A nanobody against a bacterial response regulator domain

The surface this nanobody covers is a patchwork of helices, loops and a short stretch of strand, dotted with acidic side chains. It belongs to a response regulatory domain-containing protein from Actinomycetota. All structures here are computed, and so is every verdict on whether binding rises, falls or holds steady.

The target: MLPGHHFVTTDSADWPDLVIADISRVDPMDVADSYPEIPILGFGGHTDTAGLRRAHEAGFDQVLVKNALQERAAQVVDELIA

The starting nanobody, numbered sequentially along its chain: QVQLVESGGGLVQPGGSLRLSCAASGFTISTSNMGWYRQAPGKQRELVARFNVGGSITYADSVKGRFTISGDNAKNTVYLQMNSLKPEDTAVYYCNAKLVPPDPTEPLKHYWGQGTQVTVSS

Computed backbone of the complex, before any changes:
Amino acid sequence: MLPGHHFVTTDSADWPDLVIADISRVDPMDVADSYPEIPILGFGGHTDTAGLRRAHEAGFDQVLVKNALQERAAQVVDELIA
Amino acid sequence: QVQLVESGGGLVQPGGSLRLSCAASGFTISTSNMGWYRQAPGKQRELVARFNVGGSITYADSVKGRFTISGDNAKNTVYLQMNSLKPEDTAVYYCNAKLVPPDPTEPLKHYWGQGTQVTVSS
Repeated sequence: MLPGHHFVTTDSADWPDLVIADISRVDPMDVADSYPEIPILGFGGHTDTAGLRRAHEAGFDQVLVKNALQERAAQVVDELIA
Repeated sequence: QVQLVESGGGLVQPGGSLRLSCAASGFTISTSNMGWYRQAPGKQRELVARFNVGGSITYADSVKGRFTISGDNAKNTVYLQMNSLKPEDTAVYYCNAKLVPPDPTEPLKHYWGQGTQVTVSS
């Protein structure tokens, strides 16, 4: 189990369809380098604007503040996986 | 229209060298996260070398000391110098660009080249 990571799989796949990462608990560059071909959704606190930007620049497909994640998670996951 | 075109792959003996090129158009490489990735048959695509925005460079442990990533901003081209090649380096090598849109609420855009085959065999 990797801290700060959540993996979305649609079936009994050996590889995830999406990674969701807590930017306060991961190195965004390491996450982006580990999963170059699947989408990555990052989340962090609304006061960590620099962290969210750094994660986006490292290769996270989308970044959200934690409040927005709770409200928009299903929509964003569907858009990233589609 | 963003485009990445790799070249420079080929067949080489162990211990040999190759220089890969990735010509970019539609954006400026100096403002992007540019990198080289590779994929061997039956394996996942993996990082080889990456230029980060801000100028730092990351290499995979397996290629450190043997491979060098570099860029030429005037030609908008990124290179991978591969020395001391081993059979384990055999793969299709892909150029990648990650473009962060000016509007941070928009998704990041990923671009991949078509790849260039590198084969290291006696």

The binder's framework rests on target residues W15, D33, P36 and E37, while its CDR3 loop lies across the target from H56 to Q62. Swaps are always in the binder, and each variant is built on the current lead, initially the starting design, and compared with it.

We begin with K98R, E106R and L108I in CDR3. K98 rests on target G59, E106 grazes H56 and Q62, and L108 lies against H56 and G59 through D61, with backbone hydrogen bonds to H56 and D61. Introducing the three lowers predicted affinity. The model cannot place this binder reliably, so there are no contacts to explain why.

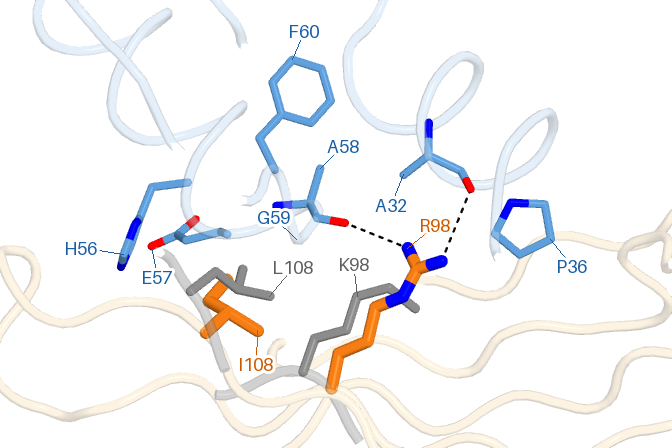
L108I and K98R near target H56, G59 and F60, with old side chains gray, new ones orange and target residues blue. Only one of the repeated predictions is pictured each time, with dashes for its possible hydrogen bonds; the description keeps to bonds found in a majority of the models.

N52Q, P107R and L108F come next. N52, in CDR2, touches target M29, P107 skims H56, D61 and Q62, and L108 sits as before. The modelled interface is likely worse than the current lead's. Again the placement is uncertain, and no single swap can be blamed.

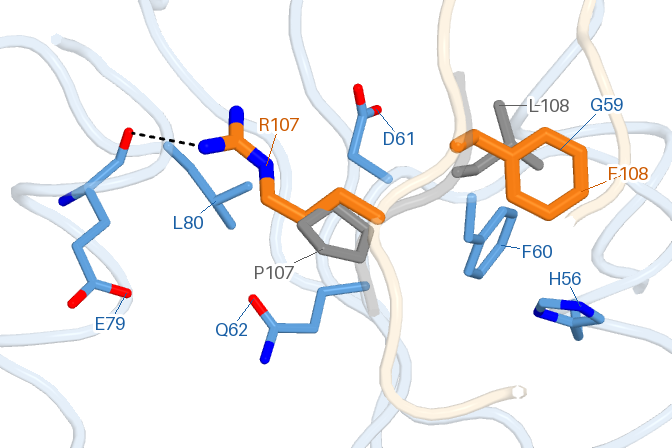
L108F and P107R near target H56, D61 and Q62.

Another variant combines P101E, P104W and L108N. P101 leans on target H56, P104 hardly reaches H56 and Q62, and L108 covers the loop beyond H56. The set seems to help predicted binding greatly, and it becomes the current lead. W104 spreads over target T49, L52, R53, H56 and V63, and both its backbone and that of E101 hydrogen-bond to H56. N108 keeps the backbone link to D61 and hydrogen-bonds to H56 and F60, while binder H110 trades its bond to D61 for one to the G59 backbone. A large ring covering greasy surface and an amide satisfying backbone groups both plausibly help, though the credit is shared.

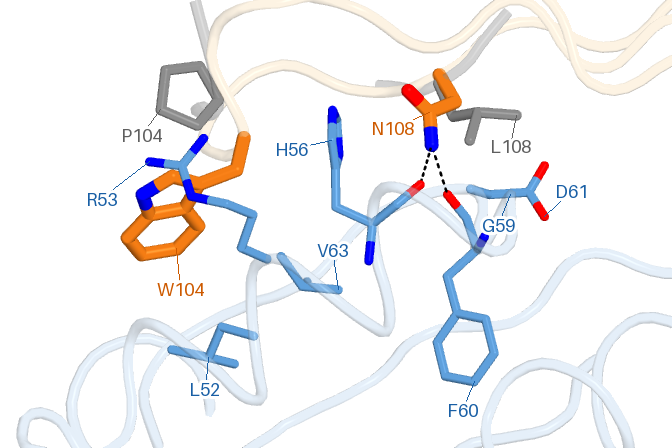
L108N and P104W among target L52, R53, H56, F60, D61 and V63.

W104P, N108L and H110D replace the tryptophan on the target helix, the asparagine bonded to H56, F60 and D61, and the histidine bonded to G59. Predicted affinity drops sharply. No dependable pose emerges, but lost packing and an aspartate placed near target D61 are reasonable suspects.

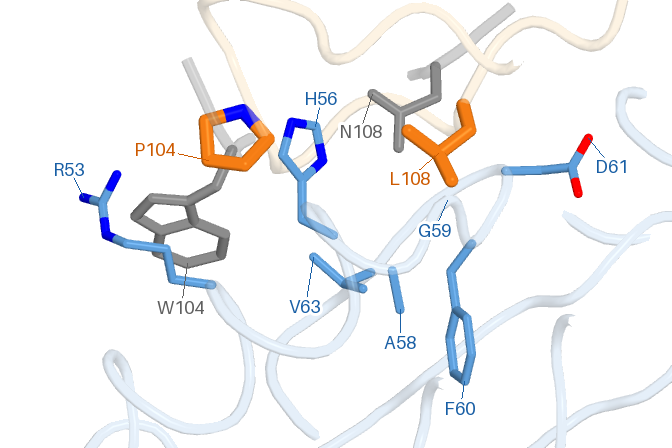
W104P and N108L laid onto the earlier design's pose, near target R53, H56, D61 and V63.

N52T alone changes the residue touching target M29. The computed interface is likely better, making this the current lead. T52 touches the same methionine, so the contacts don't explain the gain, although threonine's methyl group may suit a nonpolar neighbor.

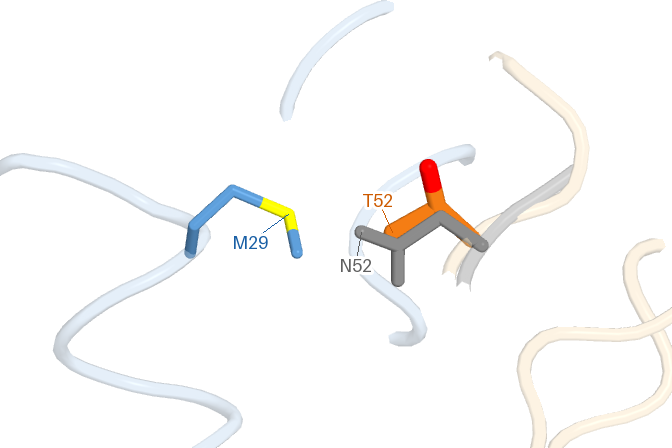
N52T beside target M29.

R50Y replaces a CDR2 arginine that touches target M29 and forms a salt bridge with D33. It seems to hurt badly in the prediction. Y50 lands on target P36, the framework contacts shuffle, and binder N33 loses its hydrogen bond to the E57 backbone. The salt bridge probably helps hold the nanobody in register.

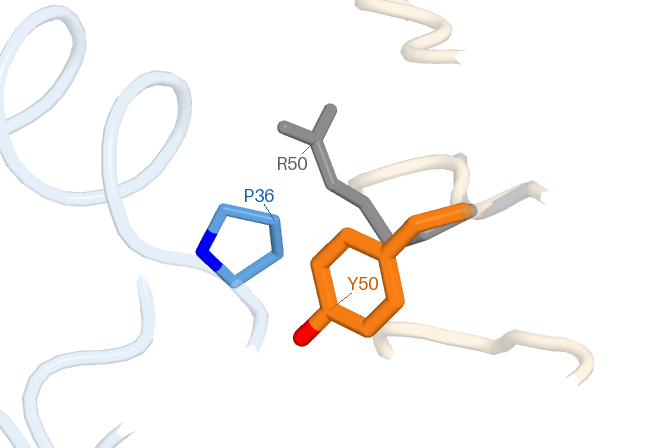
R50Y near target P36, with the old binder laid onto the new pose.

R50S and D103S change that same arginine and an aspartate that only brushes target H56. Together they reduce expected affinity. S50 scarcely reaches D33. The S103 backbone bonds to H56, but W104 loses its own bond there, and binder T105 and P107 lose contacts with Q62. The missing salt bridge is again a likely cost.

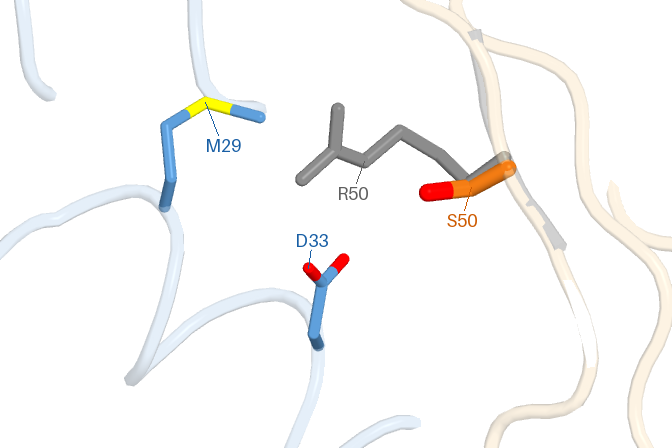
R50S near target M29 and D33.

D103T tests that lightly engaged aspartate by itself. The modelled interface is likely on a par with the current lead, which stays. T103 also just brushes target H56, suggesting that the charge here matters little.

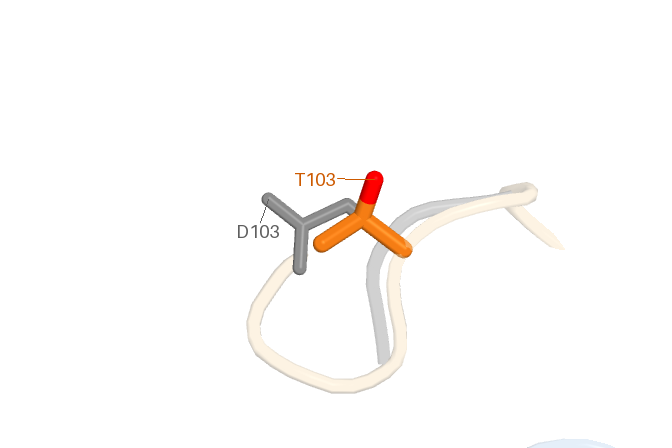
D103T, with no target residue close enough to be drawn.

V100I and D103E each add a carbon, one to a valine resting on target E57 and one to the aspartate near H56. The pair seems to help predicted binding and becomes the current lead. I100 stays on E57 and the E103 backbone bonds to H56, though W104 slips off T49. Snugger packing or a better seated loop could be responsible.

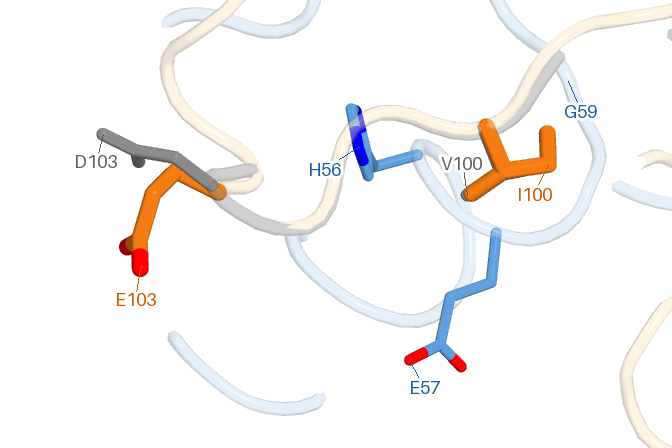
V100I and D103E near target H56, E57 and G59.

I100N puts an amide in place of the isoleucine on target E57. Introducing it cuts predicted affinity steeply. N100 still touches E57 and even bonds to its backbone, while binder Y37 loses a hydrogen bond to the D33 backbone. The new bond apparently cannot make up for the nonpolar packing given away.

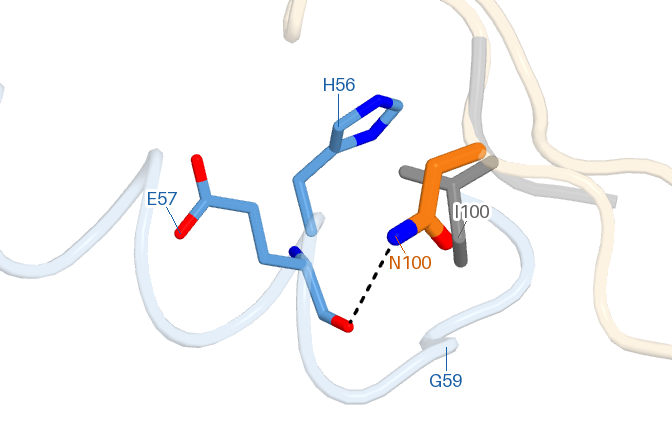
I100N near target H56, E57 and G59.

T58N, I100L and E101D alter a threonine at the edge of target D33, the isoleucine on E57 and a glutamate whose backbone bonds to H56. The computed interface is likely worse. N58 gains a bond to D33, and L100 and D101 keep the old contacts, but E103 and W104 lose their bonds to H56 and W104 leaves V63. Small changes in shape may unsettle the loop further along.

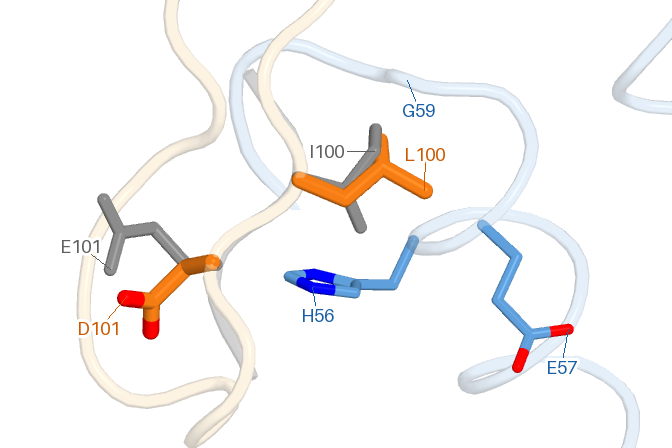
I100L and E101D near target H56, E57 and G59.

T52N and W104P restore two starting residues, replacing the threonine on target M29 and the tryptophan on L52, R53, H56 and V63. This seems to hurt modelled binding. N52 still touches M29, and P104 keeps R53 and H56 but misses L52 and V63. That smaller footprint may matter, although undoing N52T could itself account for the decline.

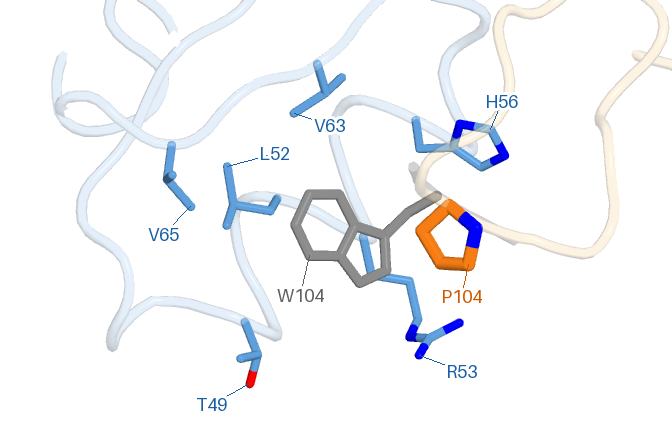
W104P near target L52, R53, H56 and V63.

N33K and I100Y change two residues facing target E57: the CDR1 asparagine bonded to its backbone and the isoleucine resting on it. Expected affinity falls a long way. The model finds no trustworthy placement, so crowding by the larger side chains is only a guess.

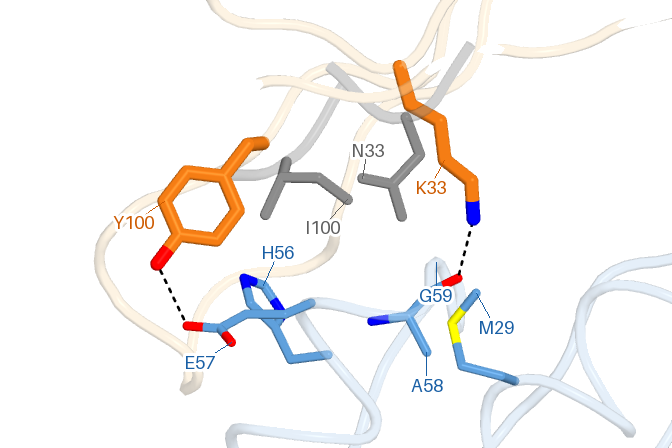
I100Y and N33K near target M29, H56 and E57.

I100L, E103P and H110L replace residues that touch target E57, bond to H56 and bond to G59, respectively. The predicted interface is likely far worse. L100 stays on E57, but P103 and L110 make only glancing contact. Binder E106 gains a bond to H56, while W104 and T105 lose theirs to H56 and Q62. Proline has no backbone NH and leucine no polar side chain, which may disrupt the loop's hydrogen bonding.

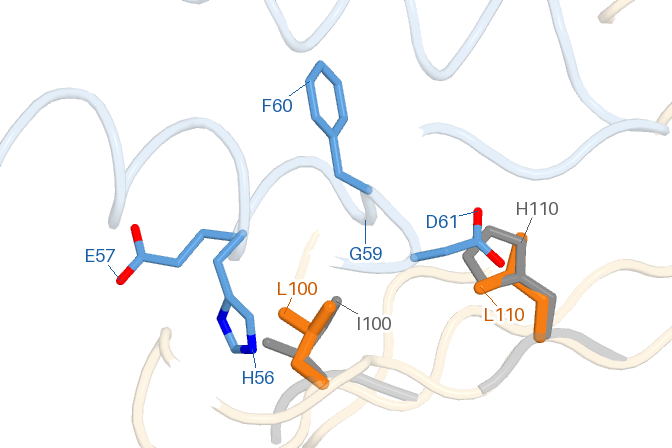
I100L and H110L near target E57, G59 and D61.

I100F sets an aromatic ring where isoleucine meets target E57. It seems to hurt predicted binding severely. F100 reaches further, touching H56, E57 and G59, but binder K98 comes off G59, and E103 and Y37 lose hydrogen bonds. The ring probably wins its contacts by displacing its neighbors.

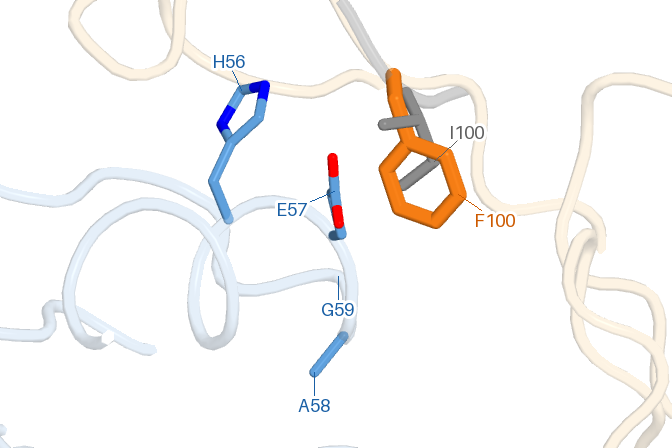
I100F near target H56, E57 and G59.

R50K and K98Y change the arginine paired with target D33 and the lysine on G59. Introducing them greatly lowers computed affinity. K50 keeps the salt bridge and Y98 adds a bond to D61, yet E103 and W104 lose their bonds to H56. Tyrosine may push the loop aside, or lysine may be an imperfect substitute for arginine.

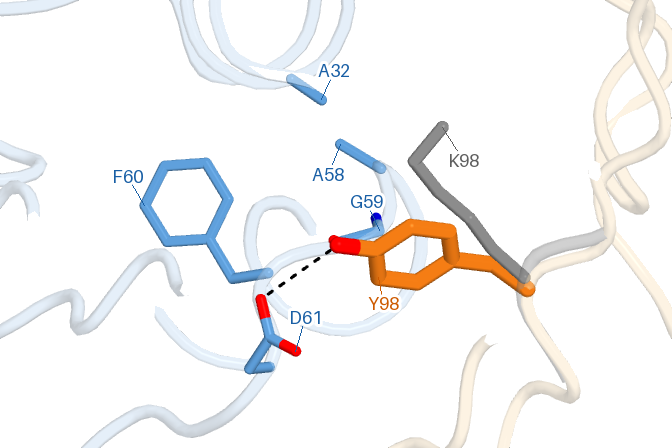
K98Y near target G59, F60 and D61.

N33H, N108L and H110D replace side chains that hydrogen-bond to the target backbone at E57, at H56 and F60, and at G59. The modelled interface is likely far worse, with no reliable pose. N108L and H110D also appeared together in an earlier steep decline, which casts suspicion on the pair without separating them.

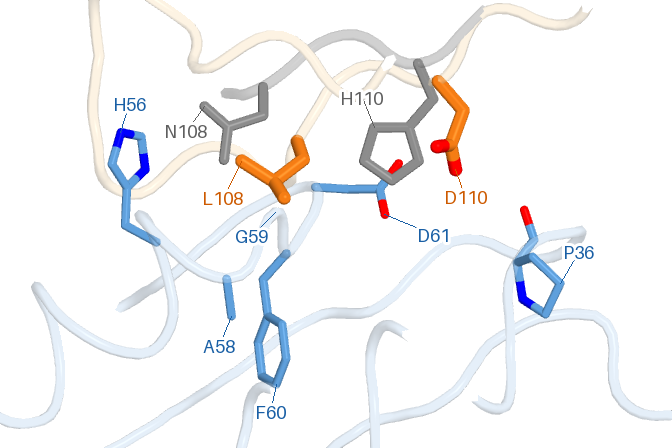
N108L and H110D laid onto the earlier design's pose, near target H56, G59, F60 and D61.

The best design overall carries N52T, V100I, P101E, D103E, P104W and L108N. It is predicted to bind far better than the start, with a confidently modelled interface.

Its sequence: QVQLVESGGGLVQPGGSLRLSCAASGFTISTSNMGWYRQAPGKQRELVARFTVGGSITYADSVKGRFTISGDNAKNTVYLQMNSLKPEDTAVYYCNAKLIEPEWTEPNKHYWGQGTQVTVSS

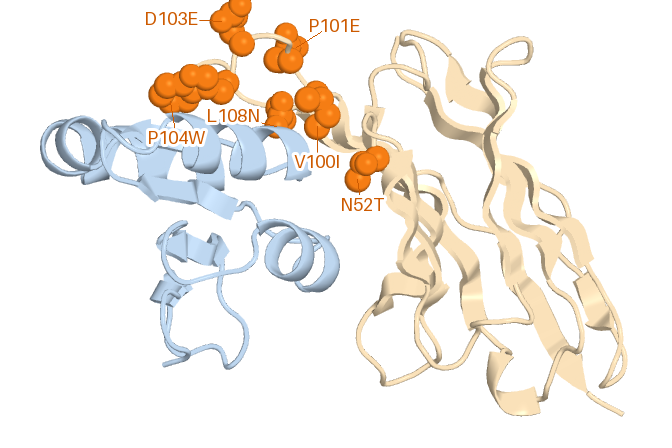
The whole final complex, with the target pale blue, the binder pale orange and side chains that differ from the start as orange spheres.

The predictions favor a CDR3 whose backbone hydrogen-bonds to target H56, D61 and Q62, with polar side chains at binder positions 33, 108 and 110 meeting the target backbone from H56 to F60. They favor a compact, branched, nonpolar residue at 100 against E57, arginine at 50 opposite D33 and threonine at 52 on M29. Tryptophan at 104 suits the patch around L52 and V63, though it was never tested alone.

They disfavor asparagine or aromatic rings at 100, losing the salt bridge at 50, and leucine at 108 paired with aspartate at 110. On this surface, an extra contact is often not expected to pay when it costs hydrogen bonds elsewhere in the interface.